Editing a nanobody against elongation factor 1-beta

A phenylalanine on a loop was the most distinctive residue of this site on elongation factor 1-beta from Thermoprotei. Nearby strands presented a mixture of hydrophobic, polar and charged side chains. All structures and binding outcomes here were computed, not measured.

Target sequence: MVAMGRVVAIVRVLPEDVETPPERIIDAIKRSLPPETYEVLKTRVEPVAFGINAVYVWIAMPEDIEGGTSDLERRLTEAPGVSQIDVVSVSRLIE

Starting nanobody: QLQLVESGGGLVQPGGSLRLSCEASGFISSIDVSGWYRQAPGKQRELVAYIFSNGNANYADSVKGRFTISRDNAKNTVYLQMNSLRPEDTAIYYCAKLVGGGGSELKLYWGKGTPVTVSS

Structure prediction before any mutation:
């Protein structure tokens, strides 16, 4: 199989409720992303402010996907337990 | 650069009400969590309430049922309605905003504070 070029998007995710465990948010994100298009490579949990823990997610996706990160952002924003997200960076995946 | 200006503080009798406002000017990002802290003389600054951009709000136990945080995104303004005020609510109230976006680190900005005195 010839691999198409991929990029890694790092997305910052804030929960709706500070009592929701980060693992539940991560599971919801994974279930919200079609695996034929998006691959979760890595996650990190980081306290930020107000007692909120942010979840950072590294997501591999096709470099040439129409609209860039727009579809990814929509799916993450709609994932259960997610209040706000933003894209931290997008860079080529070195594989 | 983000600037935050609080207003609405003052002197009030126990049982009274005040409404604090925090108006933001400058850059606002897709992540925007806004809140209020307070600091009484000789005490540590403590979280009072915060609100996500979608309107979901959270409160310290000491103020639940008495205080309400809200936001008007069009005016870049966050409000704290304080009802049933008690002498122990006396403090300087500080607006705070956690903002970020587009590869920048999340940053917490602070207002200069507005004093609230509740005295019998």
């Amino acid at each position: 199989m010839v691999a198409m070029g991929r990029v890694v998007a790092i997305v910052r995710v804030l929960p709706e409720d500070v009592e929701t465990p980060p693992e539940r948010i991560i599971d919801a994100i994974k279930r919200s992303l079609p695996p034929e298009t998006y691959e979760v490579l890595k996650t990190r949990v980081e306290p930020v402010a107000f007692g909120i823990n942010a979840v950072y997610v590294w997501i591999a996706m096709p470099e040439d996907i129409e609209g860039g990160t727009s579809d990814l952002e929509r799916r993450l924003t709609e994932a259960p337990g997610v209040s706000q997200i933003d894209v931290v960076s997008v860079s080529r995946l070195i594989e | 650069q983000l600037q935050l200006v609080e207003s609405g503080g003052g002197l009030v009798q126990p049982g009274g009400s005040l409404r604090l406002s925090c108006e933001a000017s400058g850059f606002i990002s897709s992540i925007d969590v806004s809140g209020w802290y307070r600091q009484a003389p000789g005490k540590q600054r403590e979280l009072v309430a915060y609100i996500f951009s979608n309107g979901n709000a959270n409160y310290a136990d000491s103020v639940k049922g008495r205080f309400t945080i809200s936001r008007d995104n069009a005016k870049n303004t966050v409000y704290l309605q304080m009802n049933s005020l008690r002498p122990e609510d006396t403090a300087i109230y500080y607006c705070a905003k956690l903002v970020g976006g587009g590869g920048s680190e999340l940053k917490l900005y602070w207002g200069k504070g507005t004093p609230v005195t509740v005295s019998s």

Numbering ran sequentially along each chain, not by an antibody scheme. At the start, the target's Phe50 lay against the binder's Val33, Tyr37, Leu47, Tyr50, Ala96, Leu98 and Leu108. Each mutant was made from, and compared with, the best design so far, called the template.

1. Against the target, the F52M, L98V, G100Y mutant was predicted to perform far worse than the template. In CDR2, Phe52 had rested on target Leu14, Pro15, Glu16, Ile52 and Ser83, whereas methionine only grazed that patch. In CDR3, the shorter Val98 kept target Val48 but lost Ala49 and Phe50. Tyr100 gained contact with target Arg12 and Asp86, apparently without making up for these losses.

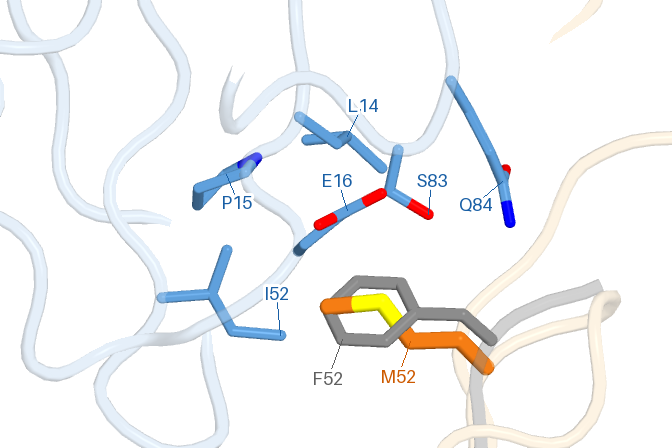
F52M near target Leu14, Pro15, Glu16 and Ile52, with the old side chain gray, the new one orange and target residues blue. The close-ups each come from a single predicted structure, whose polar contacts are dashed; the text counts only contacts that most of the models share.

2. The binder's CDR2 edit S53L and CDR3 edit E105P strengthened predicted binding, and both entered the template. Leu53 replaced serine's hydrogen bond to target Gln84 with packing, and the binder's Ile31 also settled against Gln84. Position 105 only brushed target Arg12 before and after. Proline may have stiffened CDR3, but neither edit was tested alone.

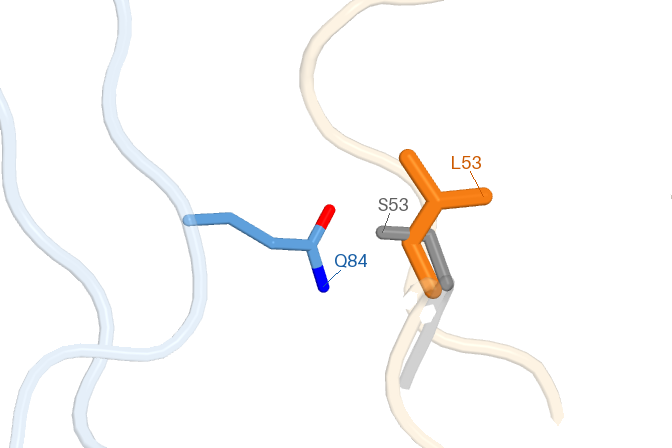
S53L beside target Gln84.

3. Modelled binding after N58V and L106E was much weaker. In CDR3, Glu106 preserved leucine's contacts with target Arg12 and Val48, adding a salt bridge to Arg12 and a hydrogen bond to target Tyr56. In CDR2, position 58 lost only faint contact with target Glu16 and Asp17. The contacts alone did not explain the drop, though stripping water from a carboxylate beside a valine may have cost more than the new bonds returned.

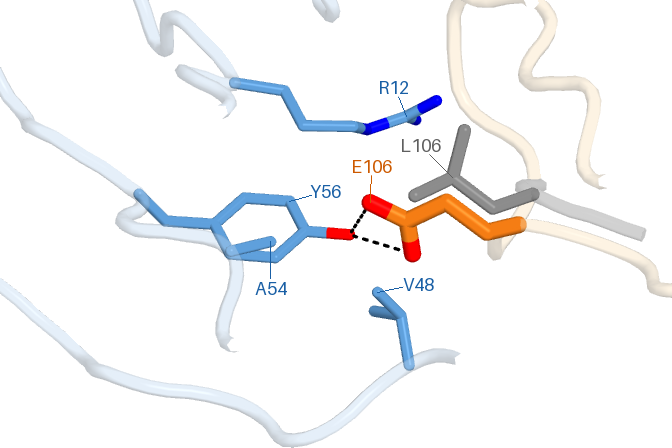
L106E among target Arg12, Val48, Ala54 and Tyr56.

4. The S30D, L98N mutant was compared with the template, and its predicted binding was judged worse. Leu98 had lain against target Val48 and Ala49, but asparagine kept only Ala49, and the binder's Leu108 came away from target Phe50. A polar amide probably suited this greasy patch poorly. In CDR1, Asp30 pressed against target Asp86, which serine had only skimmed, bringing like charges together.

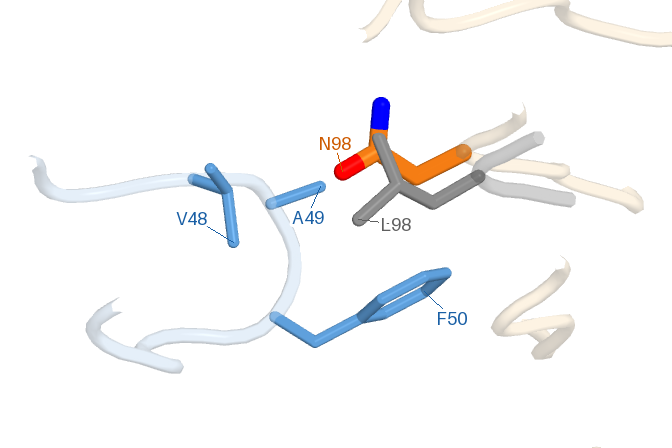
L98N beside target Val48, Ala49 and Phe50.

5. Against the target, the V33L, L53S mutant was expected to perform worse than the template. Leu33 in CDR1 met target Phe50 and Ile52, as valine had, while Ser53 went back to hydrogen bonding with target Gln84 instead of packing against it. This agreed with mutant 2 in suggesting a preference for leucine at 53, although extra bulk at 33 could also have been responsible.

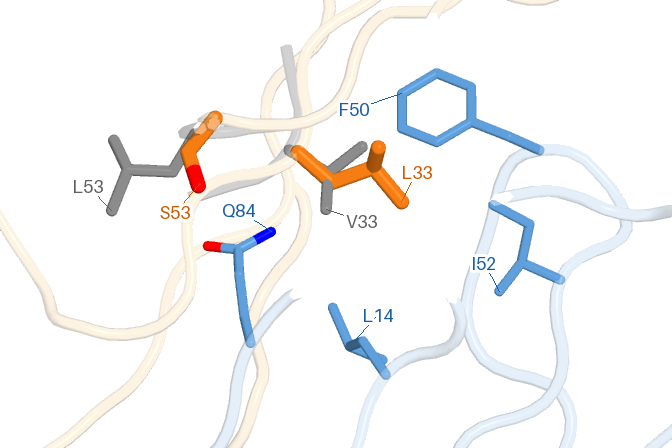
V33L and L53S with target Leu14, Phe50, Ile52 and Gln84.

6. The binder's CDR1 edits I31R and D32L, with L106P in CDR3, greatly weakened predicted binding. The mutant could not be placed reliably, so only the old contacts offered clues. Ile31 had covered target Leu14, Gln84, Ile85 and Asp86, Asp32 had made a backbone hydrogen bond to target Gln84, and Leu106 had leaned on target Arg12 and Val48. Any of these could have been disrupted.

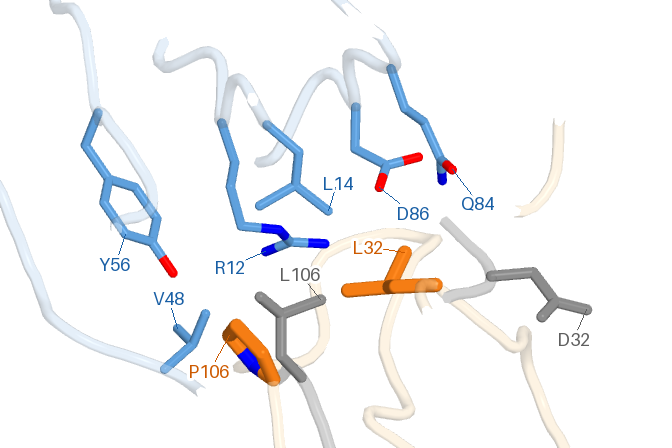
L106P and D32L with target Arg12, Leu14, Val48 and Gln84.

7. Computed binding after L98G, G103S and L106D was much weaker, and no dependable binding geometry emerged. Gly103 had scarcely reached target Val87 and Val88, whereas the two CDR3 leucines had between them covered target Arg12, Val48 and Ala49. Removing one hydrophobic side chain and making the other charged seemed the likelier cause.

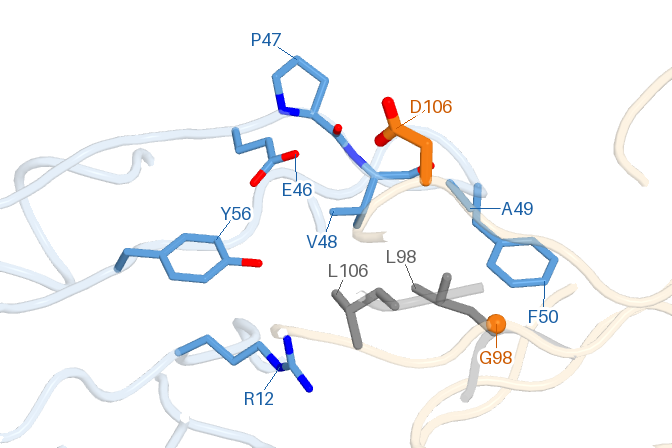
L106D and L98G, overlaid on the template's pose, near target Arg12, Val48, Ala49 and Phe50.

8. Set against the template, the F52D, V99S, G103S mutant was judged better in predicted binding, and all three edits were carried forward. Asp52 gave up phenylalanine's packing against target Glu16, Ile52 and Ser83 for a hydrogen bond to Ser83. The binder's Asn54 and Asn56 also bonded to that serine, with Asn54 reaching its backbone too. A small polar residue may have allowed this network to form. In CDR3, position 99 still made no lasting contact and Ser103 just grazed target Val88, though indirect contributions remained possible.

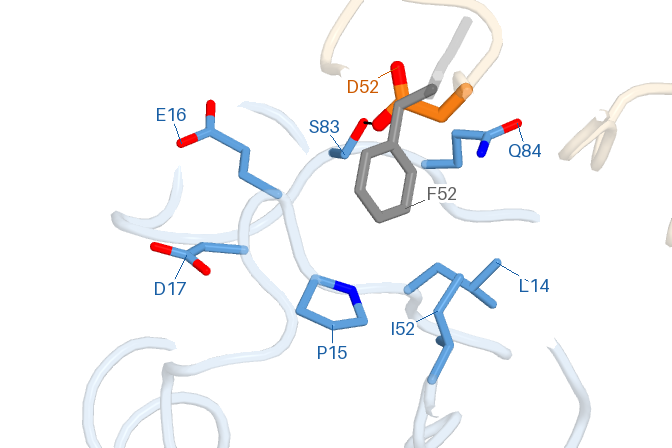
F52D near target Glu16, Ile52, Ser83 and Gln84.

9. Against the target, the I31E, Y50P mutant was predicted to perform far worse than the template, and its placement was uncertain. Glutamate put a charge where Ile31 had met target Leu14 and Ile85, next to the acidic Asp86. In CDR2, proline removed the ring that had rested on target Phe50 and Ile52, and may have distorted the backbone as well.

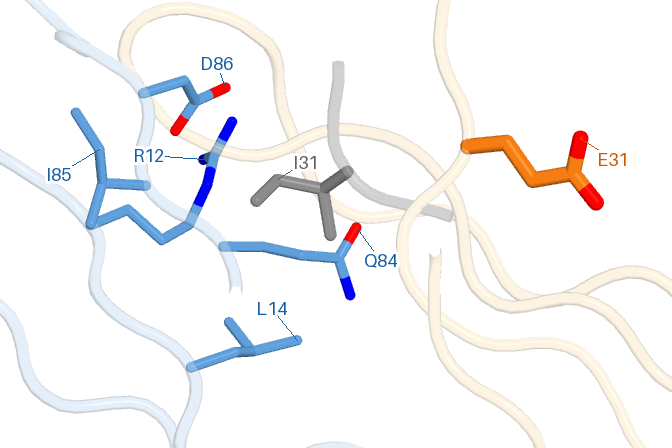
I31E, overlaid on the template's pose, near target Leu14, Gln84, Ile85 and Asp86.

10. The binder's CDR2 edit D52F and CDR3 edit G101F weakened modelled binding. The restored Phe52 lay against target Glu16, Asp17 and Ile52, but aspartate's hydrogen bond to target Ser83 disappeared, as did Asn54's bond to that serine's backbone. Phe101, like glycine, only brushed target Arg12. Hydrogen bonds from Ser30 to target Asp86 and from Tyr37 to the backbone of target Phe50 also went, suggesting that added packing did not repay the lost polar contacts.

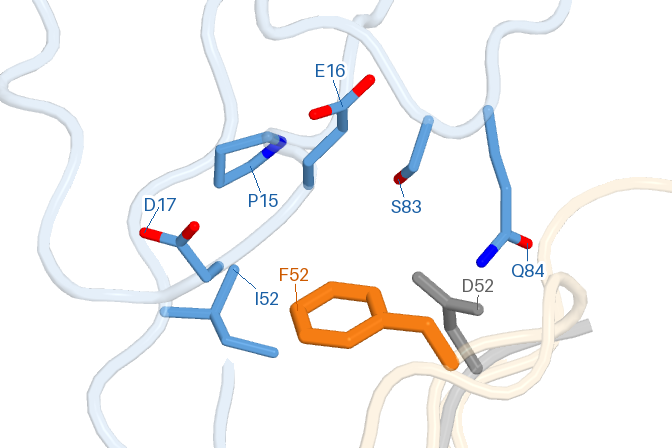
D52F near target Glu16, Asp17, Ile52 and Ser83.

11. Predicted binding after L53S and L106D was much weaker. Position 53 hardly met target Gln84 with either side chain. Asp106 kept leucine's contact with target Arg12, formed a salt bridge to it and reached target Val48. Elsewhere, Ile31 lost target Gln84 and Ile85, and Asn54 lost a hydrogen bond to target Ser83. As in mutant 3, an attractive charge pair at 106 came with a much poorer result.

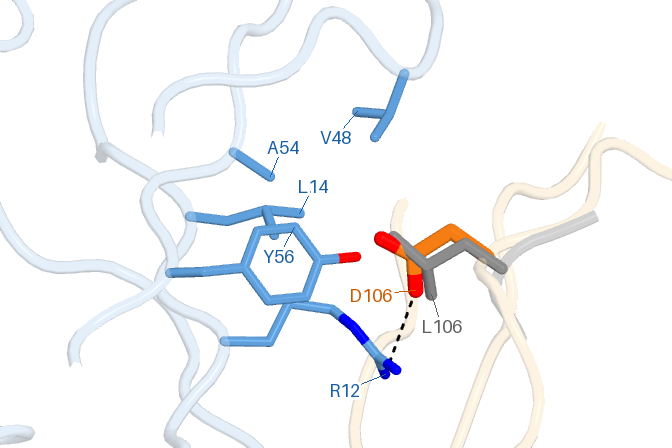
L106D among target Arg12, Leu14, Val48 and Tyr56.

12. The D32S, S104V mutant was weighed against the template, and its computed binding was judged far worse. Val104 in CDR3 retained the backbone hydrogen bond to target Arg12, but Ser32 lost the one to target Gln84. Nearby, Ser30 lost its bond to target Asp86 and Ile31 slipped off target Ile85. The aspartate side chain may therefore have helped hold CDR1 in shape.

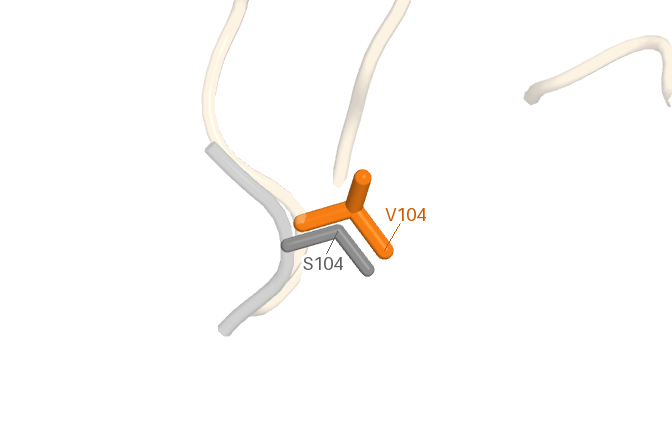
S104V, with no target residue close enough to be drawn.

13. Against the target, the N54S, G102F mutant was expected to perform far worse than the template. The shorter Ser54 lost asparagine's hydrogen bonds to target Ser83, and the binder's Asn56 let go of it too. In CDR3, Phe102 exchanged glycine's backbone bonds to target Arg12 and Asp86 for packing against target Val87, Val88 and Ser89. Its neighbors formed new hydrogen bonds, suggesting a shifted loop, and either edit could have done the damage.

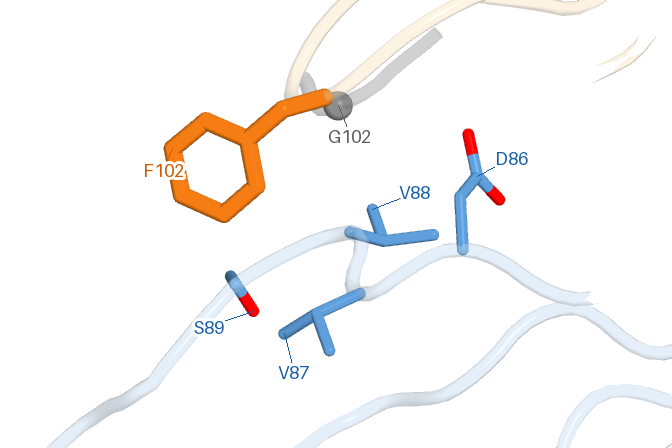
G102F beside target Asp86, Val87, Val88 and Ser89.

14. The binder's CDR2 edit N54I and CDR3 edit A96D sharply weakened predicted binding, leaving no trustworthy model of the complex. Isoleucine's side chain could not supply Asn54's hydrogen bonds to target Ser83. Ala96 had sat directly against target Phe50, where an aspartate would probably have been buried at considerable cost.

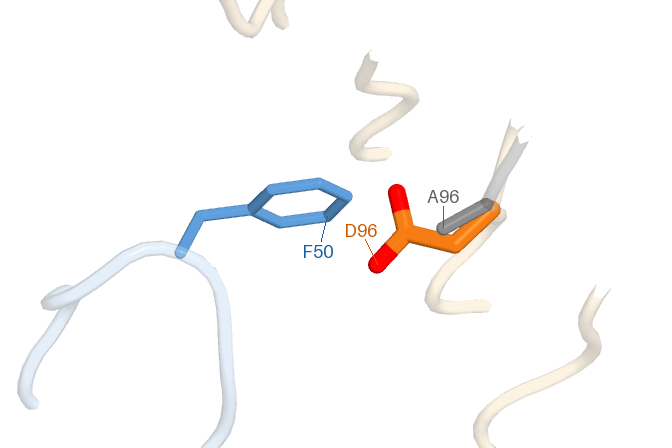
A96D, overlaid on the template's pose, beside target Phe50.

15. Modelled binding after S34M and D52Y was weaker. Position 34 in CDR1 only skimmed target Phe50 either way. Tyr52 spread over target Leu14, Pro15, Glu16, Ile52, Ser83 and Gln84 and hydrogen bonded to Pro15's backbone, yet the bonds from binder positions 52 and 54 to Ser83 vanished. As in mutant 10, a ring here seemed to interfere with the polar network.

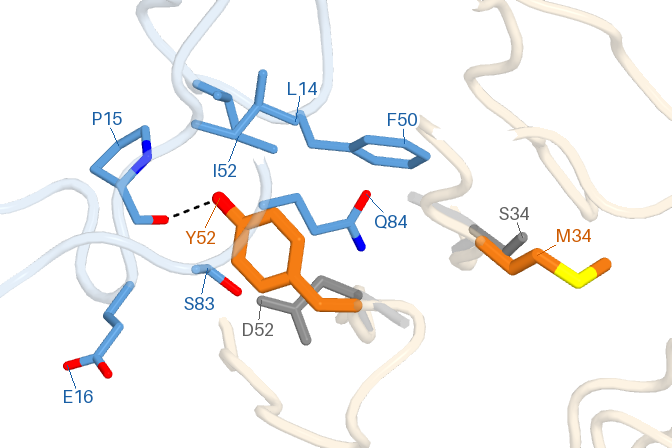
D52Y and S34M with target Pro15, Glu16, Phe50 and Ser83.

16. Compared with the template, the A57T, G101S mutant was judged better in predicted binding, and both edits were kept. Position 57 in CDR2 had no stable target contact before or after, and Ser101 merely brushed target Arg12 and Asp86, as glycine had. The binder's Ser30 switched from hydrogen bonding with Asp86 to packing against it. These contacts did not explain the gain.

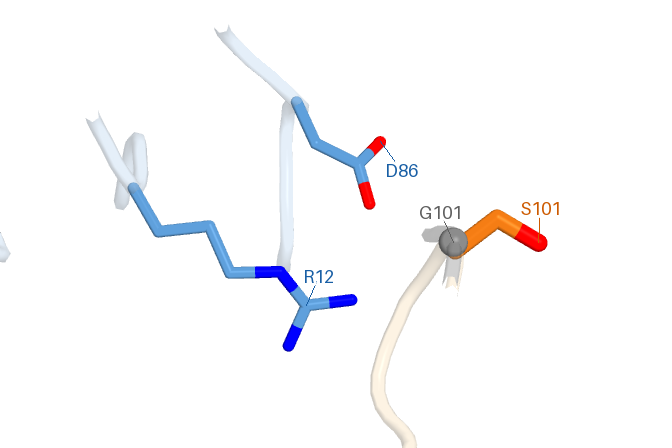
G101S near target Arg12 and Asp86.

17. Against the target, the D32N, G35D, Y50P mutant was predicted to perform far worse than the template and could not be positioned with confidence. Proline again removed Tyr50's packing against target Phe50 and Ile52, while Asp35 added charge where a CDR1 glycine had grazed Phe50. Both plausibly spoiled that ring's surroundings, and Asn32 may have disturbed the backbone bond to target Gln84.

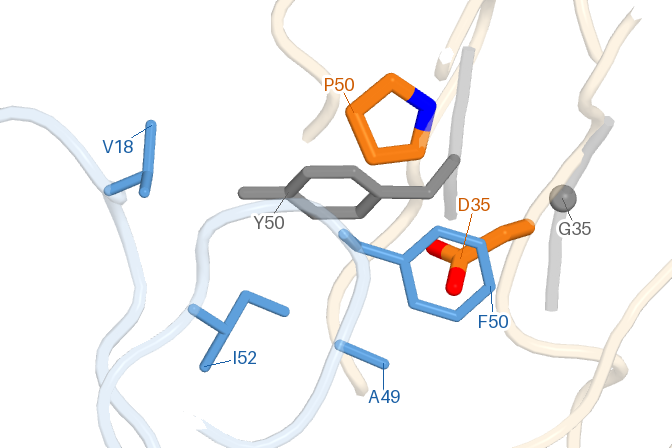
Y50P and G35D, overlaid on the template's pose, near target Val18, Ala49, Phe50 and Ile52.

The best design was mutant 16, which carried F52D, S53L, A57T, V99S, G101S, G103S and E105P. Its interface was modelled with confidence, and its predicted binding was far better than the starting nanobody's.

Final sequence: QLQLVESGGGLVQPGGSLRLSCEASGFISSIDVSGWYRQAPGKQRELVAYIDLNGNTNYADSVKGRFTISRDNAKNTVYLQMNSLRPEDTAIYYCAKLSGSGSSPLKLYWGKGTPVTVSS

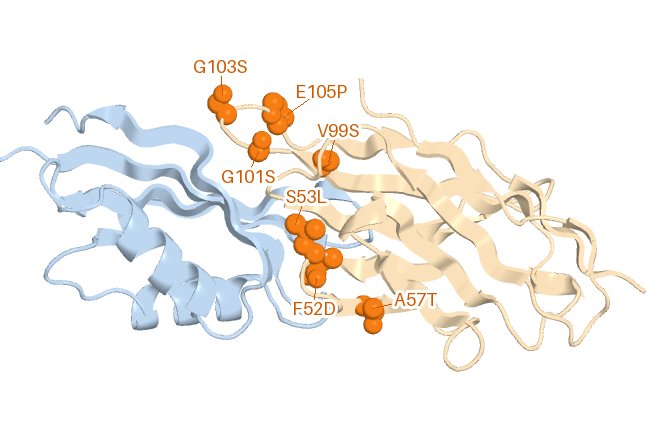
The whole final complex, with the target pale blue, the binder pale orange and side chains that differ from the start as orange spheres.

Because edits always came in groups, preferences at single positions remained inferences. The predictions favored a hydrophobic cradle around target Phe50 and its neighbors Val48, Ala49 and Ile52, built from the binder's Val33, Tyr37, Leu47, Tyr50, a small Ala96 and leucines at 98, 106 and 108. Along target Gln84 to Asp86, they favored hydrophobic Ile31, Asp32 with its backbone bond, and probably Leu53. Target Ser83 was best served by the compact hydrogen bonding side chains of binder Asp52, Asn54 and Asn56, while Gly102 and Ser104 held target Arg12 through backbone bonds.

The predictions argued against charges or proline in the cradle, smaller or polar residues at 98, and acids at 106, even when these formed a salt bridge. They also disfavored designs with a charge at 31, a replacement for Asp32 or Asn54, a bulky residue at 102, or an aromatic ring in place of Asp52.